The target is an AraC effector-binding domain-containing protein: MYDIVTLEKQWIKGLSVRTTNEIEKTKERKIAPLWQDFFAQQLHGGQAPVIGLYSDYEKDEHSSYLFTAGQFADQQIEHVKEIPASTYARFQTRKGPIEEVVLETWHKIWTWDQRQYRTYTGDFEWYDERAIDPKEAQIDIYIAVDEKMIAKTNAIS

The starting binder is a nanobody, numbered sequentially along its chain: QVQLVESGGGLVQPGGSLRLSCVASGFEKLTYLFLIIGWFRQAPGKEREGLSLIGMDPNGYTSYSDSVKGRFTISRDNAKNTVYLQMNSLKPEDTAVYYCVARAINFVRRKDYWGQGTQVTVSS

The predicted pose of the binder on its target:
């Protein structure tokens, strides 16, 4: 279902909006229009990957968070959002209709039996060439976790 | 293939109004997540300038440049595959060729398609 990776600090240039999962269930949803604005402004540069970052949580997934639609950038660029160095559980979606497979995977994350290790320091969706056809798309979702998960994972191998 | 056809340009007095139309066809055979359609213009001796964009899906995306905000209104009729630009309070500075643009977007890239342009002249 997932593997464990450790990533260095990264910087994301893009557009941001603060929202909640409750708002996203309504007509006042903010994430989809933010993606459209991001692409309309040519901010993606025509290169993969494109990143959907969830950051600056007030507490957890039940509270508000900042969503950033962006791409990786050099650290010296103004108006960048930082993704801190962290250990991640990397979830891969199944291949299928993009909105369905992404939401399905988030539901698995929200009910995940290891979710106590989540740190809420920055979680992100990774869109690359696997997402070109929105009817048969696949992405990865990186969930920031305490490095203690590495010890449990390595004990099984 | 993909085609964008503009209409509604012409000569108008300062303070007047025009409505531009852009009829889009051939996009149903393309693979994209979002389709965004809108308008750019180019005046003699100037760079091409983006004016307004509208998303063709139900999420309600629109944008306007500061130079036309409050005077121009973009709208769509999906049944006719048509996007409109209502231009009010026209000024001589609005004299330009107006181009329809369509942007087919997936999470990896954006592909732009352009119409041939329609002339708008604001003069007494």
């Amino acid at each position: 279902m997932y593997d464990i990776v450790t990533l260095e600090k990264q910087w994301i240039k893009g557009l941001s909006v603060r929202t909640t999962n409750e708002i996203e269930k309504t007509k006042e949803r903010k994430i989809a229009p933010l993606w459209q604005d991001f692409f309309a402004q040519q901010l993606h540069g025509g290169q993969a990957p494109v990143i959907g970052l969830y950051s600056d949580y007030e507490k957890d997934e039940h509270s508000s968070y900042l969503f950033t639609a962006g791409q990786f950038a050099d650290q010296q660029i103004e108006h960048v959002k930082e993704i801190p160095a962290s250990t991640y559980a990397r979830f891969q979606t199944r291949k299928g209709p993009i909105e369905e497979v992404v939401l399905e995977t988030w539901h698995k994350i929200w009910t995940w039996d290891q979710r106590q290790y989540r740190t809420y320091t920055g979680d992100f969706e990774w869109y690359d060439e696997r997402a070109i056809d929105p009817k048969e798309a696949q992405i990865d979702i990186y969930i920031a976790v305490d490095e203690k998960m590495i010890a449990k994972t390595n004990a099984i191998s | 293939q993909v085609q964008l056809v503009e209409s509604g340009g012409g000569l108008v007095q300062p303070g007047g109004s025009l409505r531009l139309s852009c009829v889009a066809s051939g996009f149903e055979k393309l693979t994209y997540l979002f389709l965004i359609i809108g308008w750019f213009r180019q005046a003699p001796g100037k760079e091409r300038e983006g004016l307004s964009l509208i998303g063709m899906d139900p999420n309600g995306y629109t944008s306007y440049s500061d130079s036309v905000k409050g005077r121009f209104t973009i709208s769509r009729d999906n049944a006719k595959n048509t996007v409109y630009l209502q231009m009010n309070s026209l000024k001589p500075e609005d004299t330009a060729v107006y181009y329809c643009v369509a942007r087919a977007i997936n999470f990896v890239r954006r592909k732009d398609y352009w119409g041939q342009g329609t002339q708008v002249t604001v003069s007494s």

All structures and binding outcomes here are computed rather than measured.

The first step is Y61T/F107V. The binder's Y61, in CDR2, rests against target Q36, D37 and A40, while F107, in CDR3, meets target W35, F39 and Y127. With these substitutions, the complex is predicted to be less stable, and the starting design stays. No reliable pose emerges, but removing two aromatic rings plausibly leaves less surface buried.

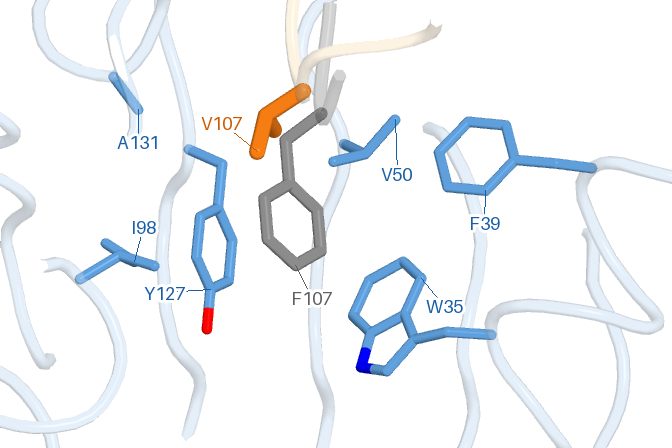
F107V, with the old side chain gray, the new one orange, and target residues including W35, F39 and Y127 blue. These views use one predicted model apiece and draw its polar contacts as dashes; the description keeps to bonds found in a majority of the models.

Next comes F34Q/N59S. In CDR1, F34 lies against target W35 and Q36; in CDR2, N59 only grazes target R29, A32, P33 and Q36. The predicted outcome is a decline in binding. The variant cannot be placed with confidence, though a polar glutamine may be a poor substitute for a ring beside tryptophan.

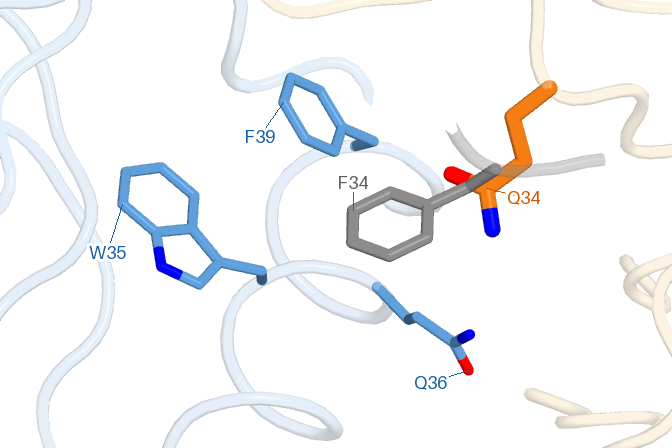
F34Q beside target W35, Q36 and F39.

T31N/Y32V/R110Q alters two CDR1 residues that skim the target loop around P134, along with a CDR3 arginine that hydrogen-bonds to the backbone of target F39 and A40 and touches Q42. The computed effect is favorable, and this becomes the best design so far. N31 hydrogen-bonds to target D133 and lies against P134 and K135, V32 remains peripheral, and Q110 hydrogen-bonds to target H44. Binder I36 and L53 gain contact with target A40, D57 trades its bond to target Q36 for a salt bridge with R29, and L33 leaves target P134. An amide suits the aspartate, but no single substitution can take the credit.

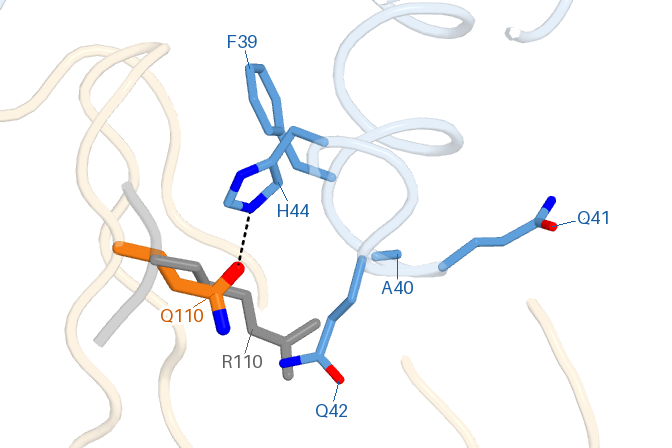
R110Q beside target F39, A40, Q42 and H44.

On this new background comes N59S/Y61R/I105Y. N59 now hydrogen-bonds to the backbone of target K27 and R29, Y61 bonds to target D37, and I105 in CDR3 rests on target F39. The variant is predicted to bind more weakly than the best design so far. Its pose is uncertain; arginine may cover the helix less well than tyrosine, or a ring at 105 may crowd target F39.

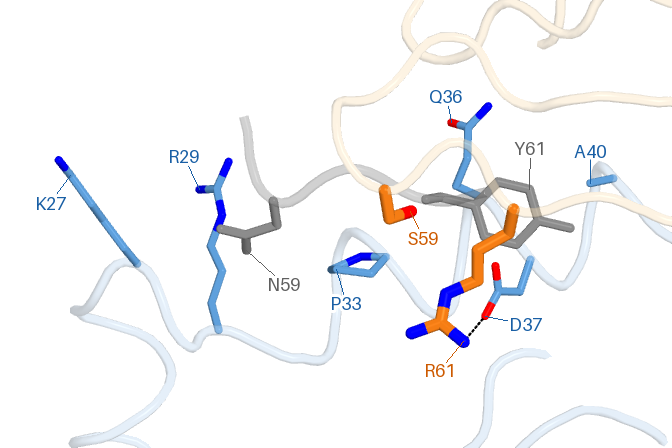
Y61R and N59S near target K27, R29, P33, D37 and A40.

V32L/Y61F/F107M changes the marginal V32, removes the hydroxyl that bonds to target D37, and replaces the ring lying among target W35, F39, I98 and Y127. Modelled binding holds about steady, and the substitutions are not kept. L32 stays marginal, F61 covers target Q36, D37 and A40, and M107 reaches the same three target aromatics. Nonpolar packing appears able to serve at both 61 and 107, although contacts also shift elsewhere.

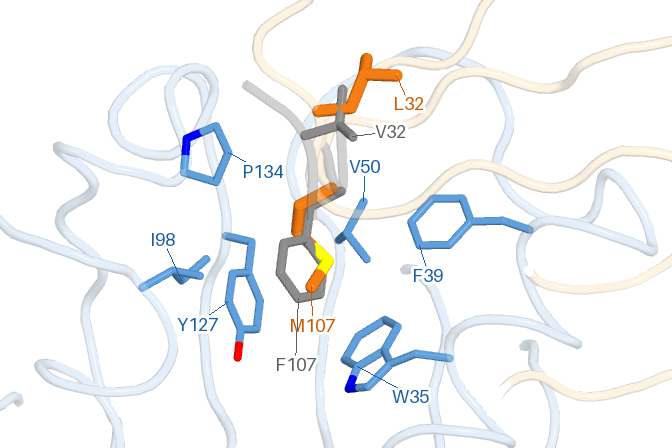
F107M and V32L with target W35, F39, Y127 and P134.

D57N/N59S/I105D involves the CDR2 salt bridge from D57 to target R29, the backbone bonds made by N59, and the contact of I105 with target F39. If the binder acquires all three, the complex is expected to be far less stable. There is no dependable structure, but neutralizing a salt bridge and setting a carboxylate against a phenyl ring could both be costly.

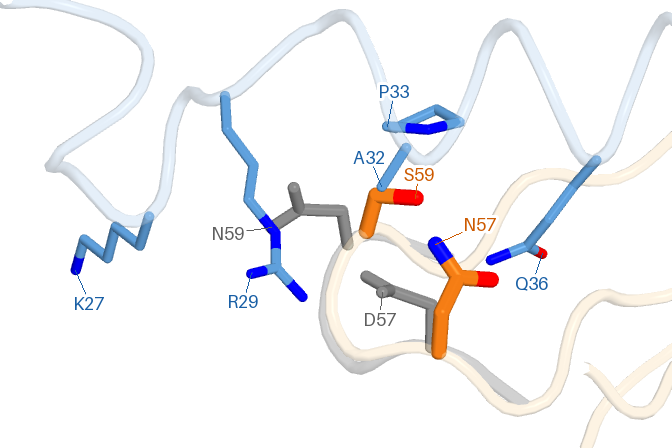
N59S and D57N, laid onto the earlier design's pose, near target K27, R29, P33 and Q36.

In G55F/Q110R, the CDR2 glycine lies just within reach of target Q36, and the glutamine bonds to target H44. The result is a large predicted decline, with no trustworthy pose. Since the starting design accommodates R110, suspicion falls on F55, which may not fit where glycine does.

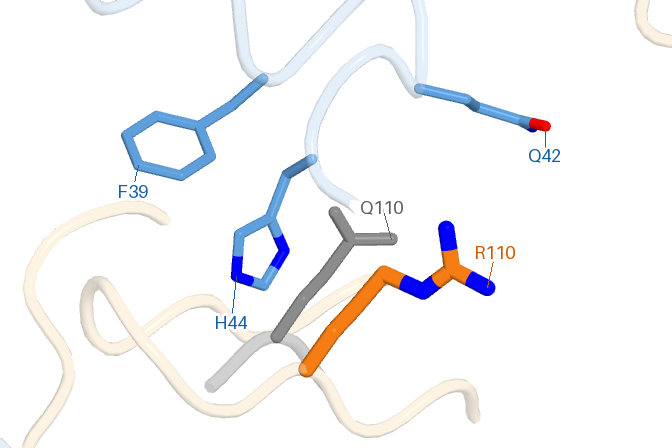
Q110R beside target F39, Q42 and H44.

N59A/V108K removes the amide that bonds to the target backbone at K27 and R29, and a CDR3 valine touching target A48, V50, D128 and I132. The computed effect is roughly neutral, so the best design so far stands. A59 rests on target R29 and P33, while K108 retains target D128 and I132 and bonds to the backbone of G46, Q47 and A48. These gains may offset the bonds lost at binder positions 59 and 110.

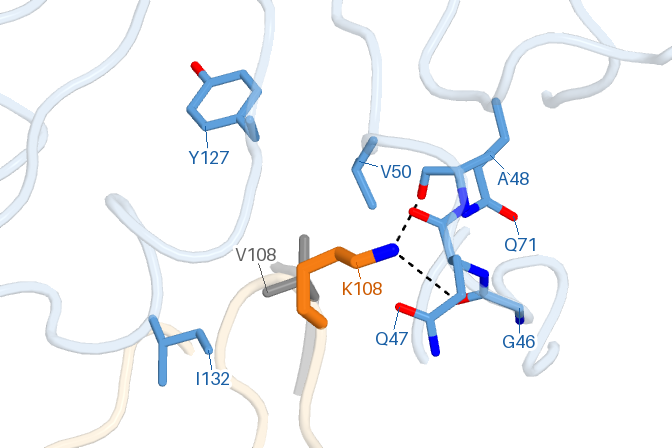
V108K with target G46, Q47, A48 and I132.

N31E/F107I replaces the partner of target D133 and the ring in the target's aromatic cluster. Set against the best design so far, this is predicted to be a much weaker binder. Its contacts cannot be assigned, but glutamate would bring a negative charge to an aspartate while giving up a hydrogen-bond donor.

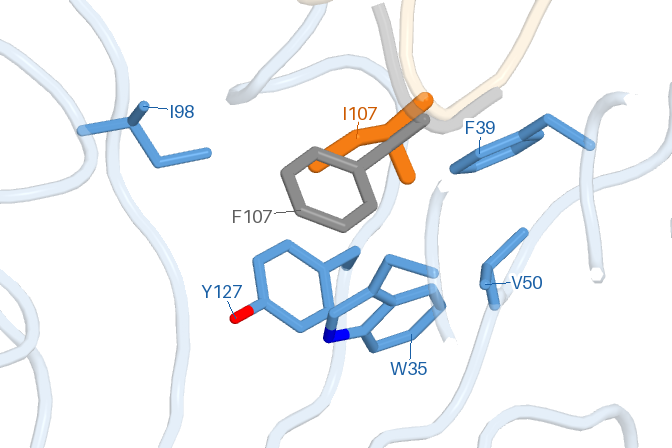
F107I among target W35, F39, I98 and Y127.

N31M/V108N again changes the asparagine at target D133, now with the valine beside target A48, V50 and I132. Predicted binding deteriorates sharply, and the pose is unresolved. Methionine cannot donate the hydrogen bond, and asparagine may lack the nonpolar surface that valine or the stem of lysine supplies.

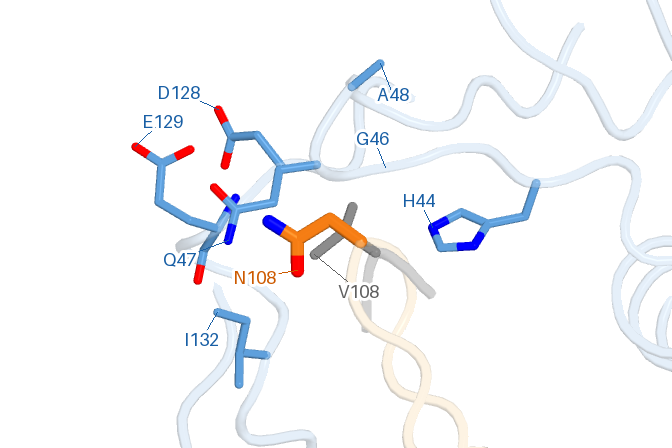
V108N near target A48, D128 and I132.

V32T/F107I pairs a substitution at the fringe of target P134 with replacement of the ring touching target W35, F39, I98 and Y127. The complex is predicted to be more stable, and both are carried forward. T32 remains peripheral, and I107 contacts target Y127 and A131. Binder L33 regains target P134, V108 reaches target H44, and D57 returns from target R29 to Q36, while L53 and R103 lose target A40 and Q42, respectively. These contacts do not readily explain the gain. Isoleucine is evidently tolerable here, which points to N31E as the likelier liability in N31E/F107I.

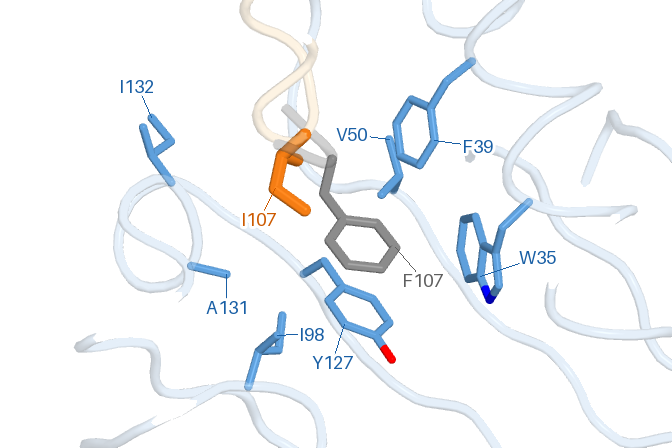
F107I with target W35, F39, Y127 and A131.

The next step is I36V/N106T. Binder I36, in CDR1, lies on target Q36 and A40, and N106, in CDR3, touches target I132 and bonds to its backbone. The predicted outcome is a steep decline. No pose is secure, but both new side chains may fall short of their partners.

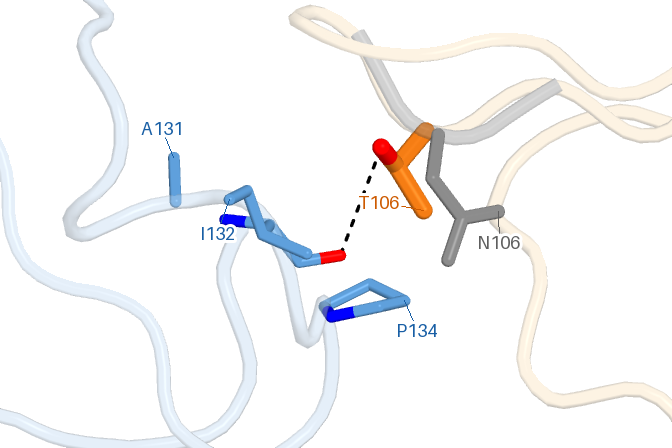
N106T beside target A131, I132 and P134.

I107A/R109W shrinks the residue touching target Y127 and A131 and puts an indole in place of the CDR3 arginine lying on target I132. The computed effect is strongly unfavorable. With no reliable geometry, an unfilled space at 107 and crowding at 109 are both possible causes.

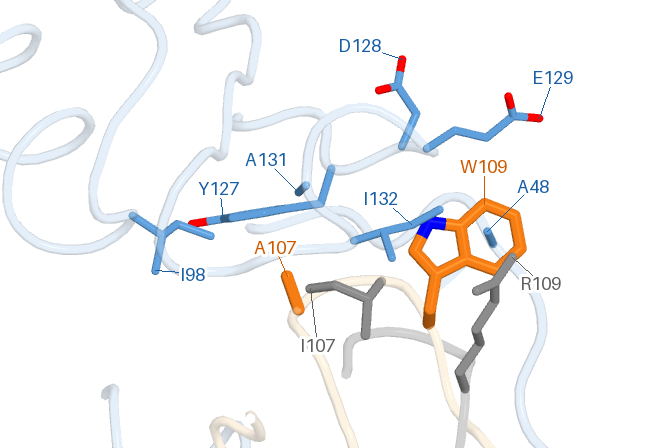
I107A and R109W near target Y127, A131 and I132.

N31W/G55T/R103H alters the asparagine bonded to target D133, the glycine near target Q36, and a CDR3 arginine bonded to the backbone of target A40. The variant is expected to bind far more weakly, and its placement is uncertain. Two hydrogen bonds may be lost while bulk is added at the glycine.

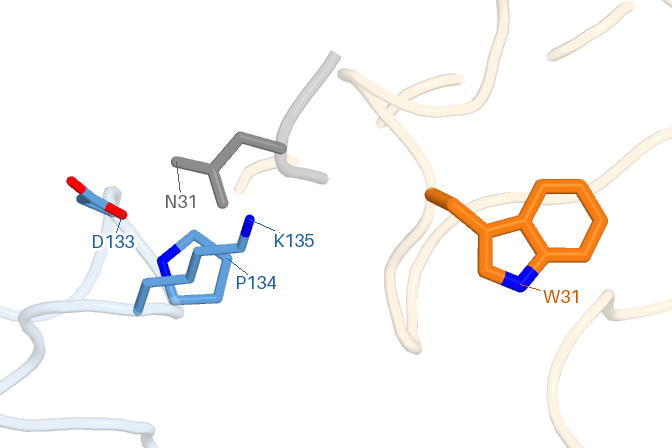
N31W, laid onto the earlier design's pose, beside target D133, P134 and K135.

N59S/I107F changes an asparagine that now only brushes target R29 and P33, and the isoleucine against target Y127 and A131. Predicted binding improves, making this the best design so far. S59 rests on target P33 and hydrogen-bonds to Q36, while F107 again spans target W35, F39 and Y127; V108 loses target Q47. Either the new bond or the aromatic packing could contribute. The result also suggests that N59S need not have caused the earlier declines in which it took part.

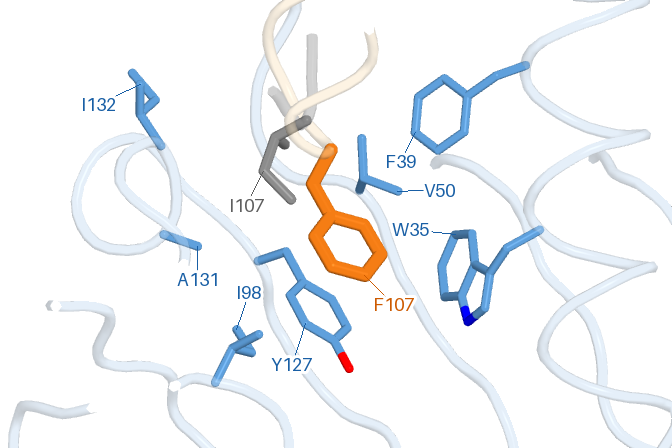
I107F among target W35, F39, Y127 and A131.

With both retained, I36W/R103N/I105V changes three residues facing one target helix: I36 on Q36 and A40, R103 bonded to the backbone of F39 and A40, and I105 on F39. The complex is predicted to be far less stable. W36 contacts target L43 instead, N103 finds no steady partner, and S59 loses target P33, though V105 still touches target F39. Tryptophan is probably too large for the original site, and asparagine too short to reach the backbone.

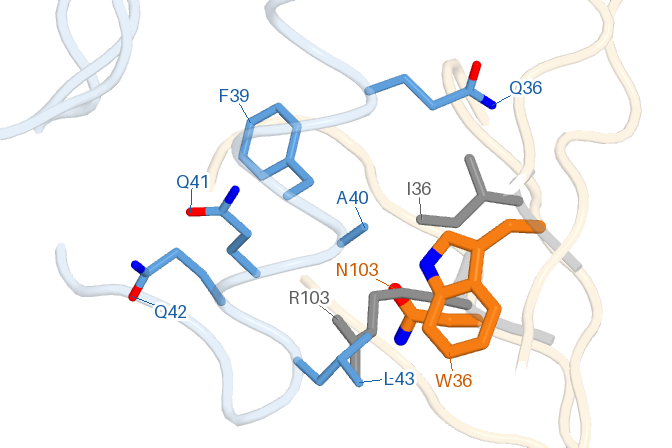
I36W and R103N with target Q36, F39, A40 and L43.

T32F/I36Y/Q110W replaces the isoleucine on target Q36 and A40 and two lightly engaged residues, T32 near target P134 and Q110 near target F39 and Q42. The computed outcome is a large decline, without a credible pose. A ring at binder position 36 may again fit poorly, though the other two substitutions cannot be excluded.

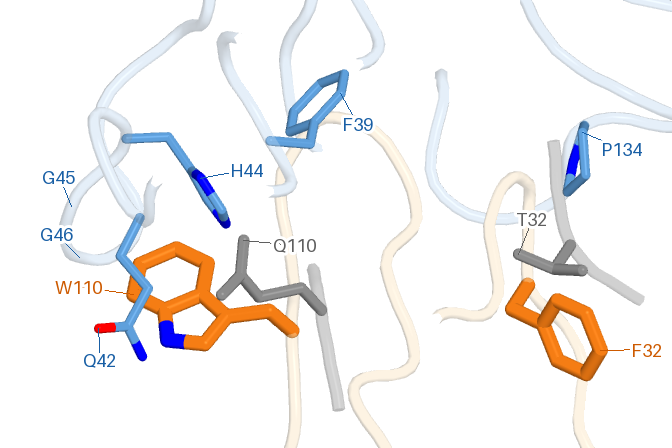
Q110W and T32F near target F39, Q42, H44 and P134.

The best design overall carries T31N/Y32T/N59S/R110Q, has a confidently modelled interface, and is predicted to bind far better than the start: QVQLVESGGGLVQPGGSLRLSCVASGFEKLNTLFLIIGWFRQAPGKEREGLSLIGMDPSGYTSYSDSVKGRFTISRDNAKNTVYLQMNSLKPEDTAVYYCVARAINFVRQKDYWGQGTQVTVSS

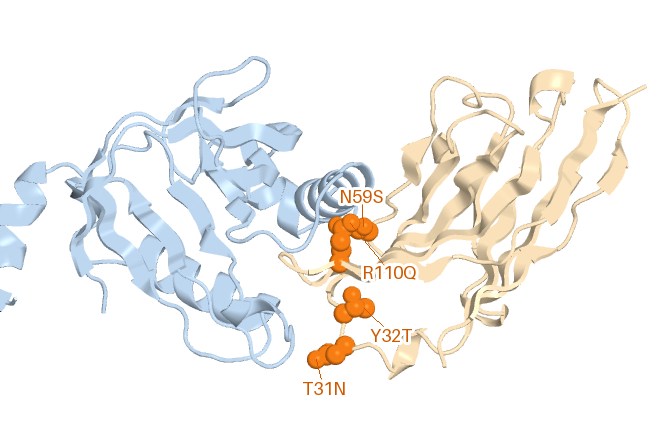
The final complex, with the target pale blue, the binder pale orange, and side chains that differ from the start as orange spheres.

The predictions favor a binder that covers the target helix from A32 to A40 while also holding the stretch from Y127 to P134. Hydrophobic side chains carry the center: F34 against target W35, I36 against target Q36 and A40, I105 against target F39, and F107 among the target aromatics. Methionine and isoleucine can also serve at 107 in suitable company. Binder position 61 favors an aromatic ring, and 108 accepts valine or lysine.

Around this center, the favored side chains make hydrogen bonds: N31 to target D133, D57 and S59 to target Q36, R103 to the target backbone at F39 and A40, and N106 to that at I132. Binder position 32 makes little contact and accepts several residues. The predictions disfavor designs with acidic or bulky nonpolar residues at 31, added bulk at 36 or 55, a carboxylate at 105, or short side chains at 103 or 107, although each of these lessons is inferred from substitutions made in combination.